Reading a nanobody interface one change at a time

A lysine projects from a helix of the target, a bacterial polymerase nucleotidyl transferase domain-containing protein, and the starting nanobody gathers its CDR3 loop around it. Every structure here is modelled, and every verdict on binding is a prediction from those models rather than a measurement.

Target: MAKRKVKAAIEFLERCLKEGGVTPSRIILFGSQAKGKATKESDIDVVIISEDFRNKDILQRAAMTKDAEVRTLKKFMIPLDIVTLTPEENNTSLITAYTQDADVVSAK

Starting nanobody: QVQLQESGGGLVQAGGSLRLSCAASGNTSSIGVTGWYRQAPGKEREFVAGIQGVLIQYADSVKGRFTISRDNAKNTVYLQMNSLKPEDTAVYYCAASLRGTTDDYWGQGTQVTVSS

Predicted structure:
Amino acid sequence: MAKRKVKAAIEFLERCLKEGGVTPSRIILFGSQAKGKATKESDIDVVIISEDFRNKDILQRAAMTKDAEVRTLKKFMIPLDIVTLTPEENNTSLITAYTQDADVVSAK
Amino acid sequence: QVQLQESGGGLVQAGGSLRLSCAASGNTSSIGVTGWYRQAPGKEREFVAGIQGVLIQYADSVKGRFTISRDNAKNTVYLQMNSLKPEDTAVYYCAASLRGTTDDYWGQGTQVTVSS
Repeated sequence: MAKRKVKAAIEFLERCLKEGGVTPSRIILFGSQAKGKATKESDIDVVIISEDFRNKDILQRAAMTKDAEVRTLKKFMIPLDIVTLTPEENNTSLITAYTQDADVVSAK
Repeated sequence: QVQLQESGGGLVQAGGSLRLSCAASGNTSSIGVTGWYRQAPGKEREFVAGIQGVLIQYADSVKGRFTISRDNAKNTVYLQMNSLKPEDTAVYYCAASLRGTTDDYWGQGTQVTVSS
């Protein structure tokens, strides 16, 4: 998978999230794409960290990101595997161990 | 194109245990998020527990008593419910969100009744 295509997809995902009312504090790439082991069929595995997920259950968070996910899939034809966390969950969850070798792709 | 079927509900004494199962069929490889919700008569549906990859989330009211787990070979998500209380009485629903679509899928529900 070309690194430029993955980066462009994540940047597009971020723009779509903001248009839909989700402001990420950080988007973290993980999995095979982050480790340089991706194939052409590899998913893009990302963690979206946002304060907007506070007081939202896991399905509500999925609903908040679905438009951005679908639009990104349609544009880049690369499946996304999205995990949604609050900043607090990112600091204290098992996800921290899971994302130790992750690349931070976008944070403003 | 995903069908969800809950099982494992029933009548149990307070302090007892039940294990609920949510068996998925159809396009199960596209499931990204699975969750358990419950609804008591006259109340709004509320979140109980959810699983997305390695991320597990619980409602505060069930933390330490309920455990969600997944068996990918069987396409089944479990909810182990221990130390049950009368206030846990509800219809329990399994729900799933698919990757790459806006569709959510819900099971038909299973009744859990906890007697004092």

Numbering runs sequentially along each chain, without an antibody scheme. That lysine is target K66. Nearby, CDR1 and the framework meet target D57, I58 and L59, while CDR2 lies against the strand carrying I82 and V83. Each design makes one change to the incumbent, the best nanobody so far.

Problem: What does T101->S do in CDR3?

Solution: It is predicted to be neutral. Both residues hydrogen-bond to target K66 through the backbone, so the lost methyl group seems dispensable. The starting design remains the incumbent.

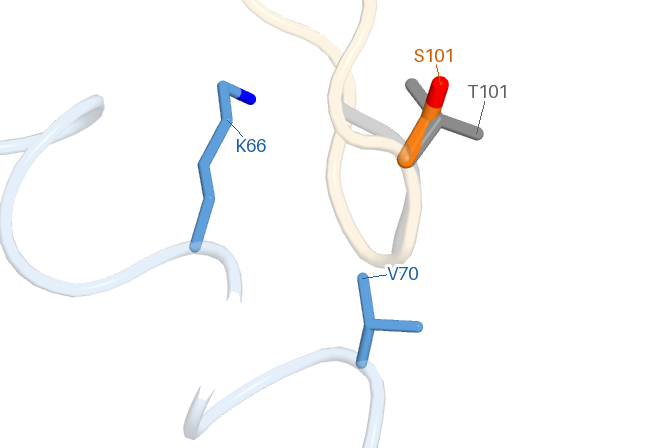
T101->S beside target K66 and V70, with the old side chain gray, the new one orange and target residues blue. Here and below, any dashes link polar atoms that lie close in one sampled model; some don't hold up in repeat predictions, and the text doesn't count them.

Problem: How does G50->T, in CDR2, fare?

Solution: Computed binding goes down, so glycine stays. It only grazes target I58, whereas threonine packs against I58 and L59. Added contact need not help, and this side chain may crowd a close fit.

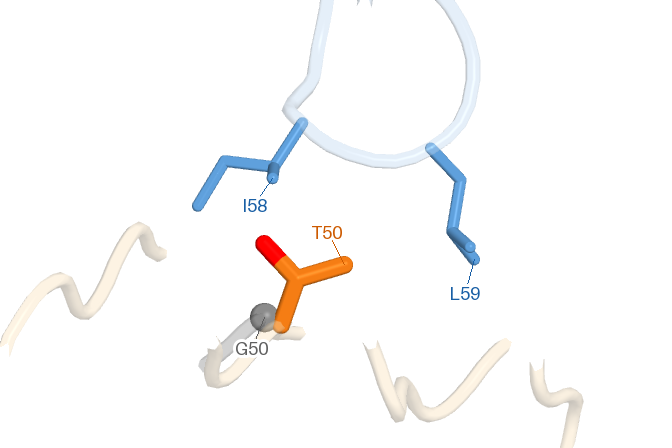
G50->T with target I58 and L59.

Problem: What follows from Q52->W in CDR2?

Solution: This design is predicted to bind more weakly and is dropped. Glutamine hydrogen-bonds to the backbone of target I82 and rests on V83. Tryptophan keeps both contacts and adds packing on I58, R61, A62 and T84. The contacts do not explain the loss, though the ring may be too bulky.

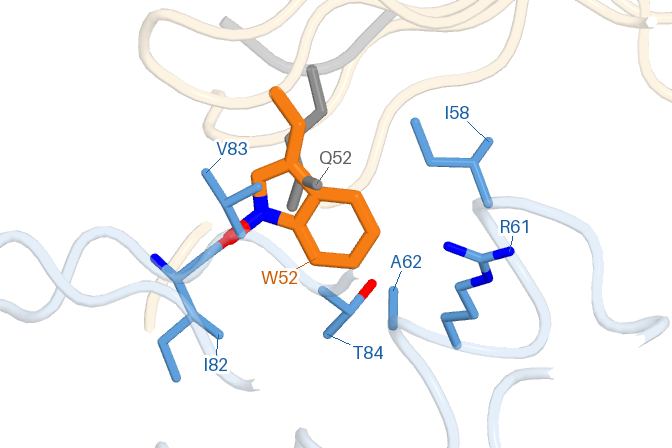
Q52->W among target I58, R61, A62, I82, V83 and T84.

Problem: What happens with T101->A, which strips away a CDR3 hydroxyl?

Solution: Computed binding holds steady, and the incumbent stands. Alanine makes the same backbone bond to target K66, so the hydroxyl appears unnecessary.

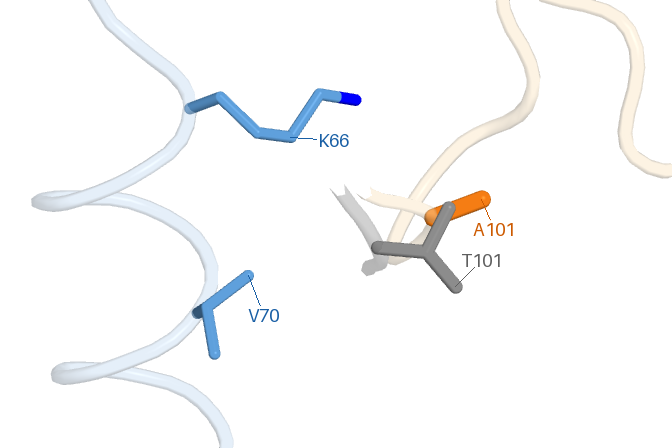
T101->A near target K66 and V70.

Problem: How does G50->R, a long, charged side chain in CDR2, compare?

Solution: It is predicted to impair binding severely and is rejected. The complex cannot be modelled reliably, so no new contacts can be read. Arginine plausibly has no room where glycine just brushes target I58.

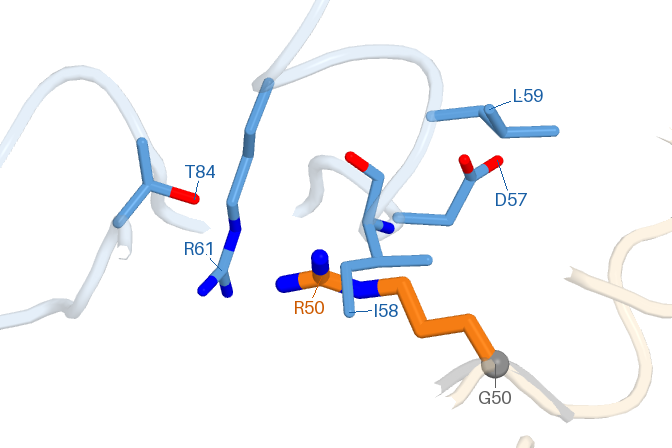
G50->R laid onto the earlier design's pose, with target D57, I58, L59, R61 and T84.

Problem: What is the effect of L98->D in CDR3?

Solution: It is expected to hurt, so leucine stays. The backbone bond to target K66 survives, but the binder's neighboring S97 loses its hydrogen bond to that lysine. A negative charge may unsettle the loop near target D67 and E69.

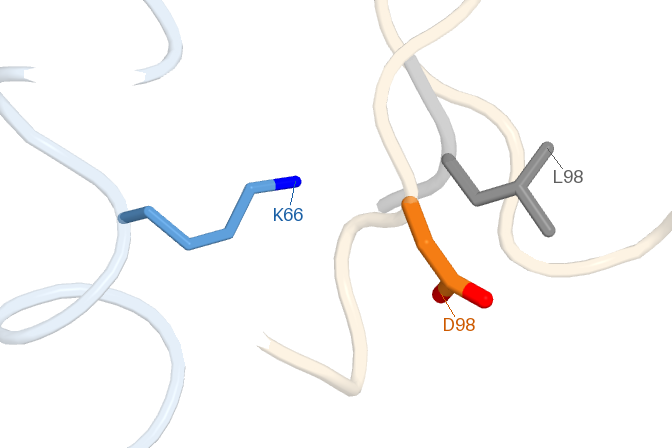
L98->D with target K66.

Problem: What does L55->R bring to CDR2?

Solution: Predicted binding is about the same, and the incumbent is unchanged. Leucine packs on target I58, V83 and L85. Arginine keeps L85, packs on Y98, bonds to it through the binder's backbone and forms a salt bridge with E89. Those gains may be offset by lost hydrophobic packing and the like charge of nearby target R61.

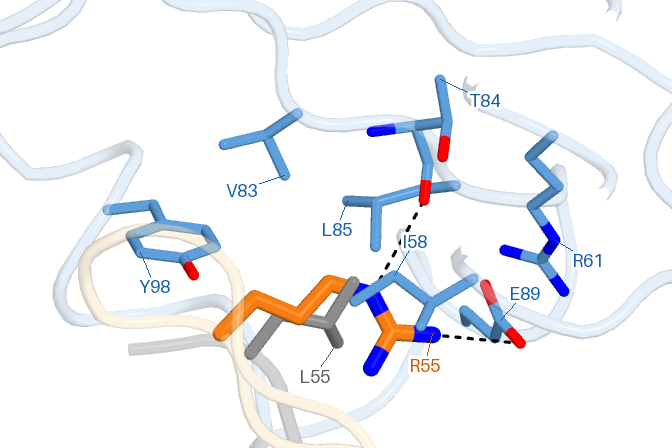
L55->R amid target I58, R61, V83, T84, L85, E89 and Y98.

Problem: How does T102->H, in CDR3, turn out?

Solution: It is predicted to improve binding and becomes the incumbent. Threonine scarcely reaches target K66, while histidine packs on K66 and V70. Its flat ring probably covers helix surface that the shorter residue leaves open.

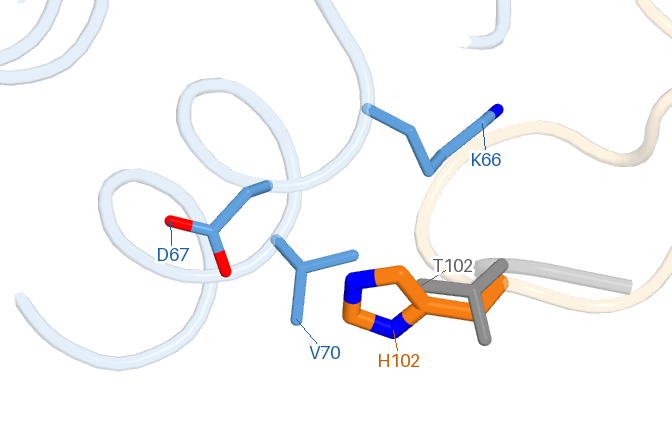
T102->H beside target K66, D67 and V70.

Problem: What comes of R99->K in CDR3?

Solution: The change is predicted to be neutral, and arginine stays. Lysine gives up the packing on target D81 but keeps the salt bridge, suggesting that either positive side chain serves.

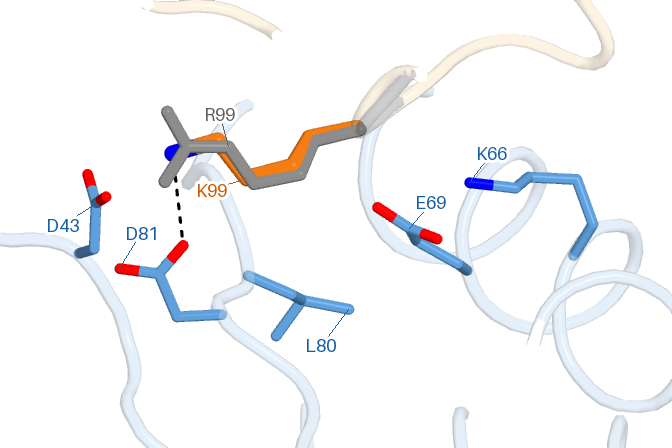
R99->K with target D43, K66, E69, L80 and D81.

Problem: What does V33->F do in CDR1?

Solution: Computed binding falls sharply, so valine stays. Both residues pack on target I58 and L59, leaving the drop unexplained by contacts alone. The ring may overfill a space that suits valine.

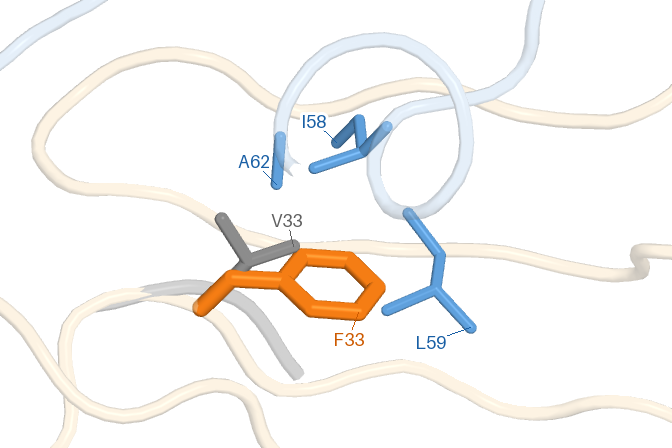
V33->F against target I58, L59 and A62.

Problem: And what of V54->F in CDR2?

Solution: This design is predicted to bind more tightly and takes over as incumbent. Valine packs only on target Y98. Phenylalanine also reaches F30, V47, V83, L94 and I95, apparently filling a hydrophobic pocket. The binder's Q52 gains packing on target I82 as well.

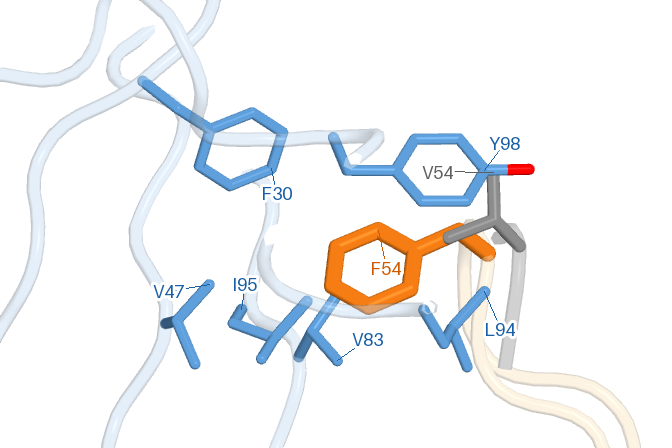
V54->F among target F30, V47, V83, L94, I95 and Y98.

Problem: How does G50->F fare in CDR2?

Solution: It is predicted to be strongly deleterious and is discarded. The ring packs on target I58, which glycine only skims, and binder Y37 gains a hydrogen bond to the backbone of target L59. However, binder V33 loses target L59, and binder Q52 loses its packing on target I58 and I82. The ring seems to displace its neighbors.

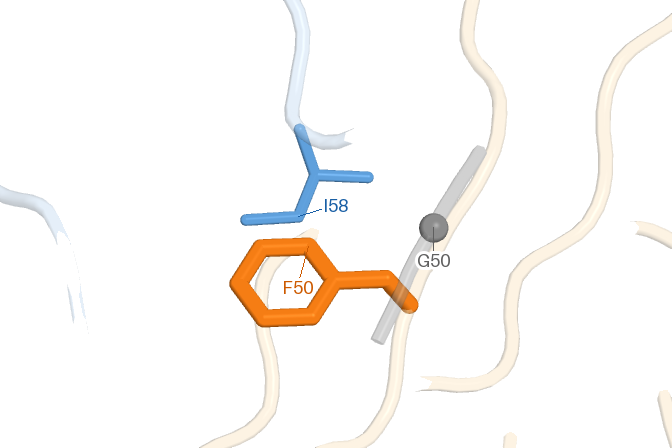
G50->F with target I58.

Problem: What is the result of L55->F in CDR2?

Solution: Computed binding goes up, making this the incumbent. Leucine here packs on target I58 and L85, and phenylalanine extends that to V83 and E89, although binder Q52 loses contact with I58. Unlike arginine, the ring broadens the packing without putting a charge near target R61, which may explain the gain.

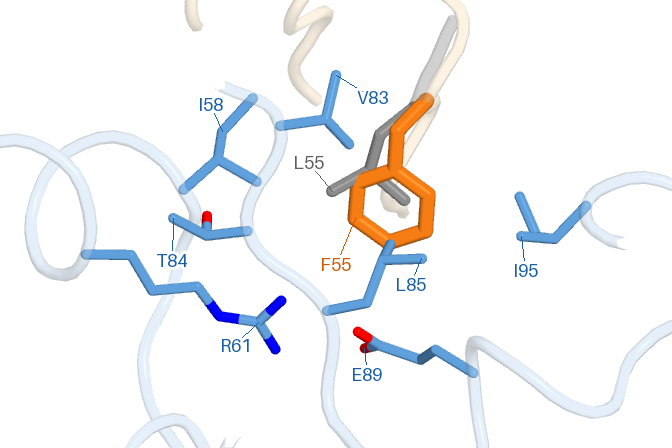
L55->F amid target I58, R61, V83, T84, L85, E89 and I95.

Problem: What happens with L98->N in CDR3?

Solution: It is expected neither to help nor to hurt, and leucine stays. The backbone bond to target K66 persists. Since asparagine resembles aspartate in size, the earlier penalty probably comes from charge, though the incumbents differ.

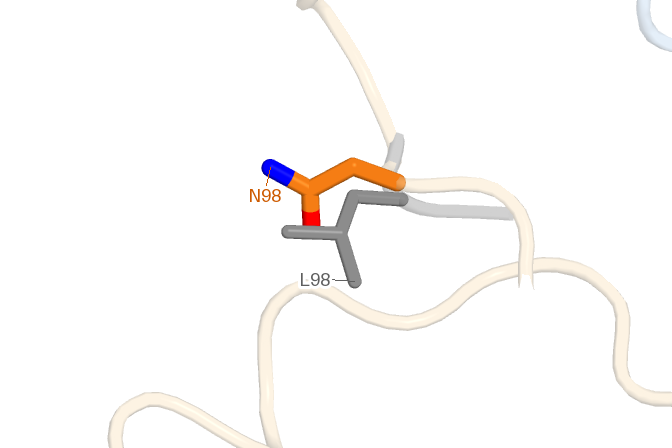
L98->N, with no target residue close enough to draw.

Problem: How does T101->V, in CDR3, compare?

Solution: Computed binding barely moves, and threonine stays. The backbone still bonds to target K66, and new packing of binder D104 on target L59 brings no evident benefit.

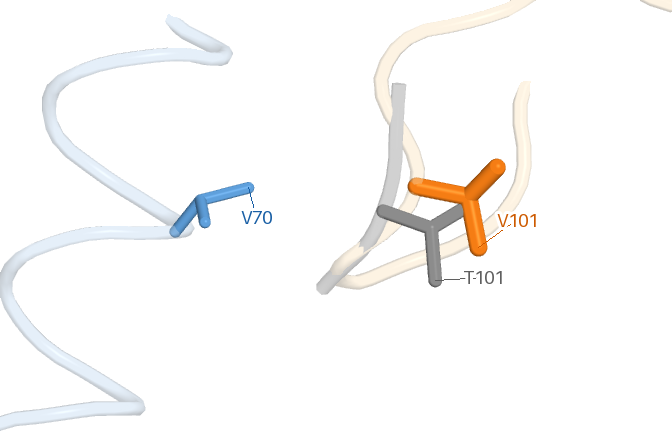
T101->V near target V70.

Problem: What does the shorter amide of Q52->N do in CDR2?

Solution: It is predicted to be neutral, so the incumbent stands. Glutamine now packs on target I82 and V83 and hydrogen-bonds to the I82 backbone and to both backbone and side chain of T84. Asparagine keeps only the I82 bond and packs on I58, while binder T101 loses its bond to target K66. The contacts do not show why these losses cost so little.

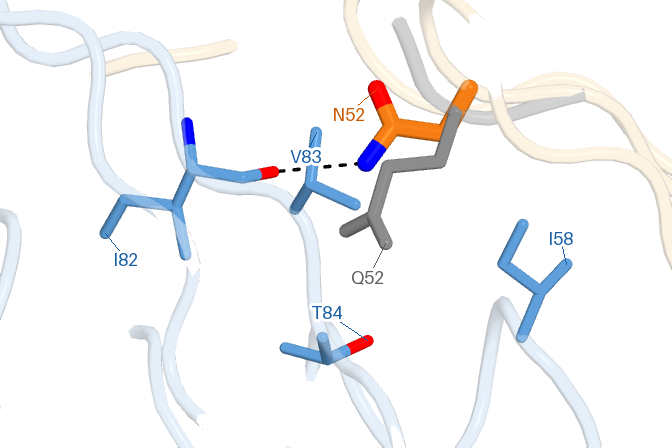
Q52->N with target I58, I82, V83 and T84.

Problem: What follows from T101->R in CDR3?

Solution: Predicted binding stays level, and the change is not kept. The backbone bond to target K66 remains, while binder H102 gains packing on target D67 and binder D104 on target L59. As with serine, alanine and valine, the side chain seems to matter little.

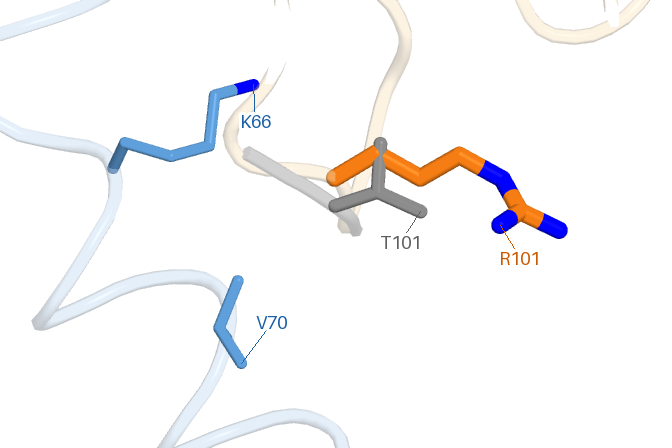
T101->R beside target K66 and V70.

The best design carries T102->H, V54->F and L55->F. It is predicted to bind far more tightly than the start, with a confidently modelled interface.

Final nanobody: QVQLQESGGGLVQAGGSLRLSCAASGNTSSIGVTGWYRQAPGKEREFVAGIQGFFIQYADSVKGRFTISRDNAKNTVYLQMNSLKPEDTAVYYCAASLRGTHDDYWGQGTQVTVSS

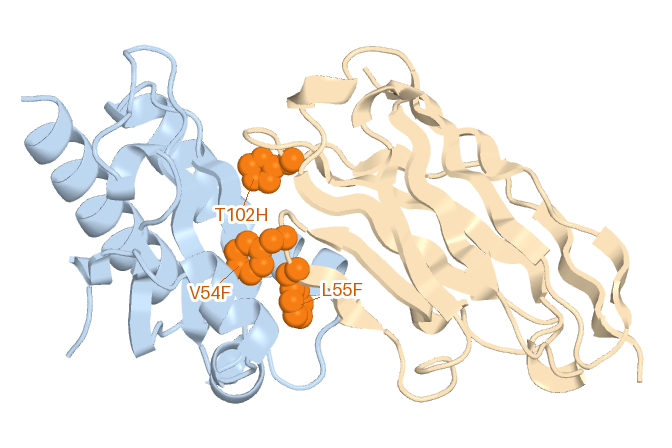
The whole final complex, target pale blue and binder pale orange, with side chains that differ from the start as orange spheres.

The predictions favor rings where the target has surface to cover: binder F54 in the pocket of F30, V47, V83, I95 and Y98, binder F55 over I58, V83 and L85, and binder H102 against K66 and V70. They accept an amide at binder position 52, facing the target's I82 backbone, and a positive side chain at 99, facing D81. Binder Y37, F47 and Q57 hold the target's D57 region but are untested. The CDR3 backbone bonds to target K66 and E69, leaving wide side-chain freedom at binder position 101. The predictions disfavor aspartate at binder position 98 and tryptophan at 52. Above all, they favor staying small opposite target I58 and L59, with valine at binder position 33 and glycine at 50.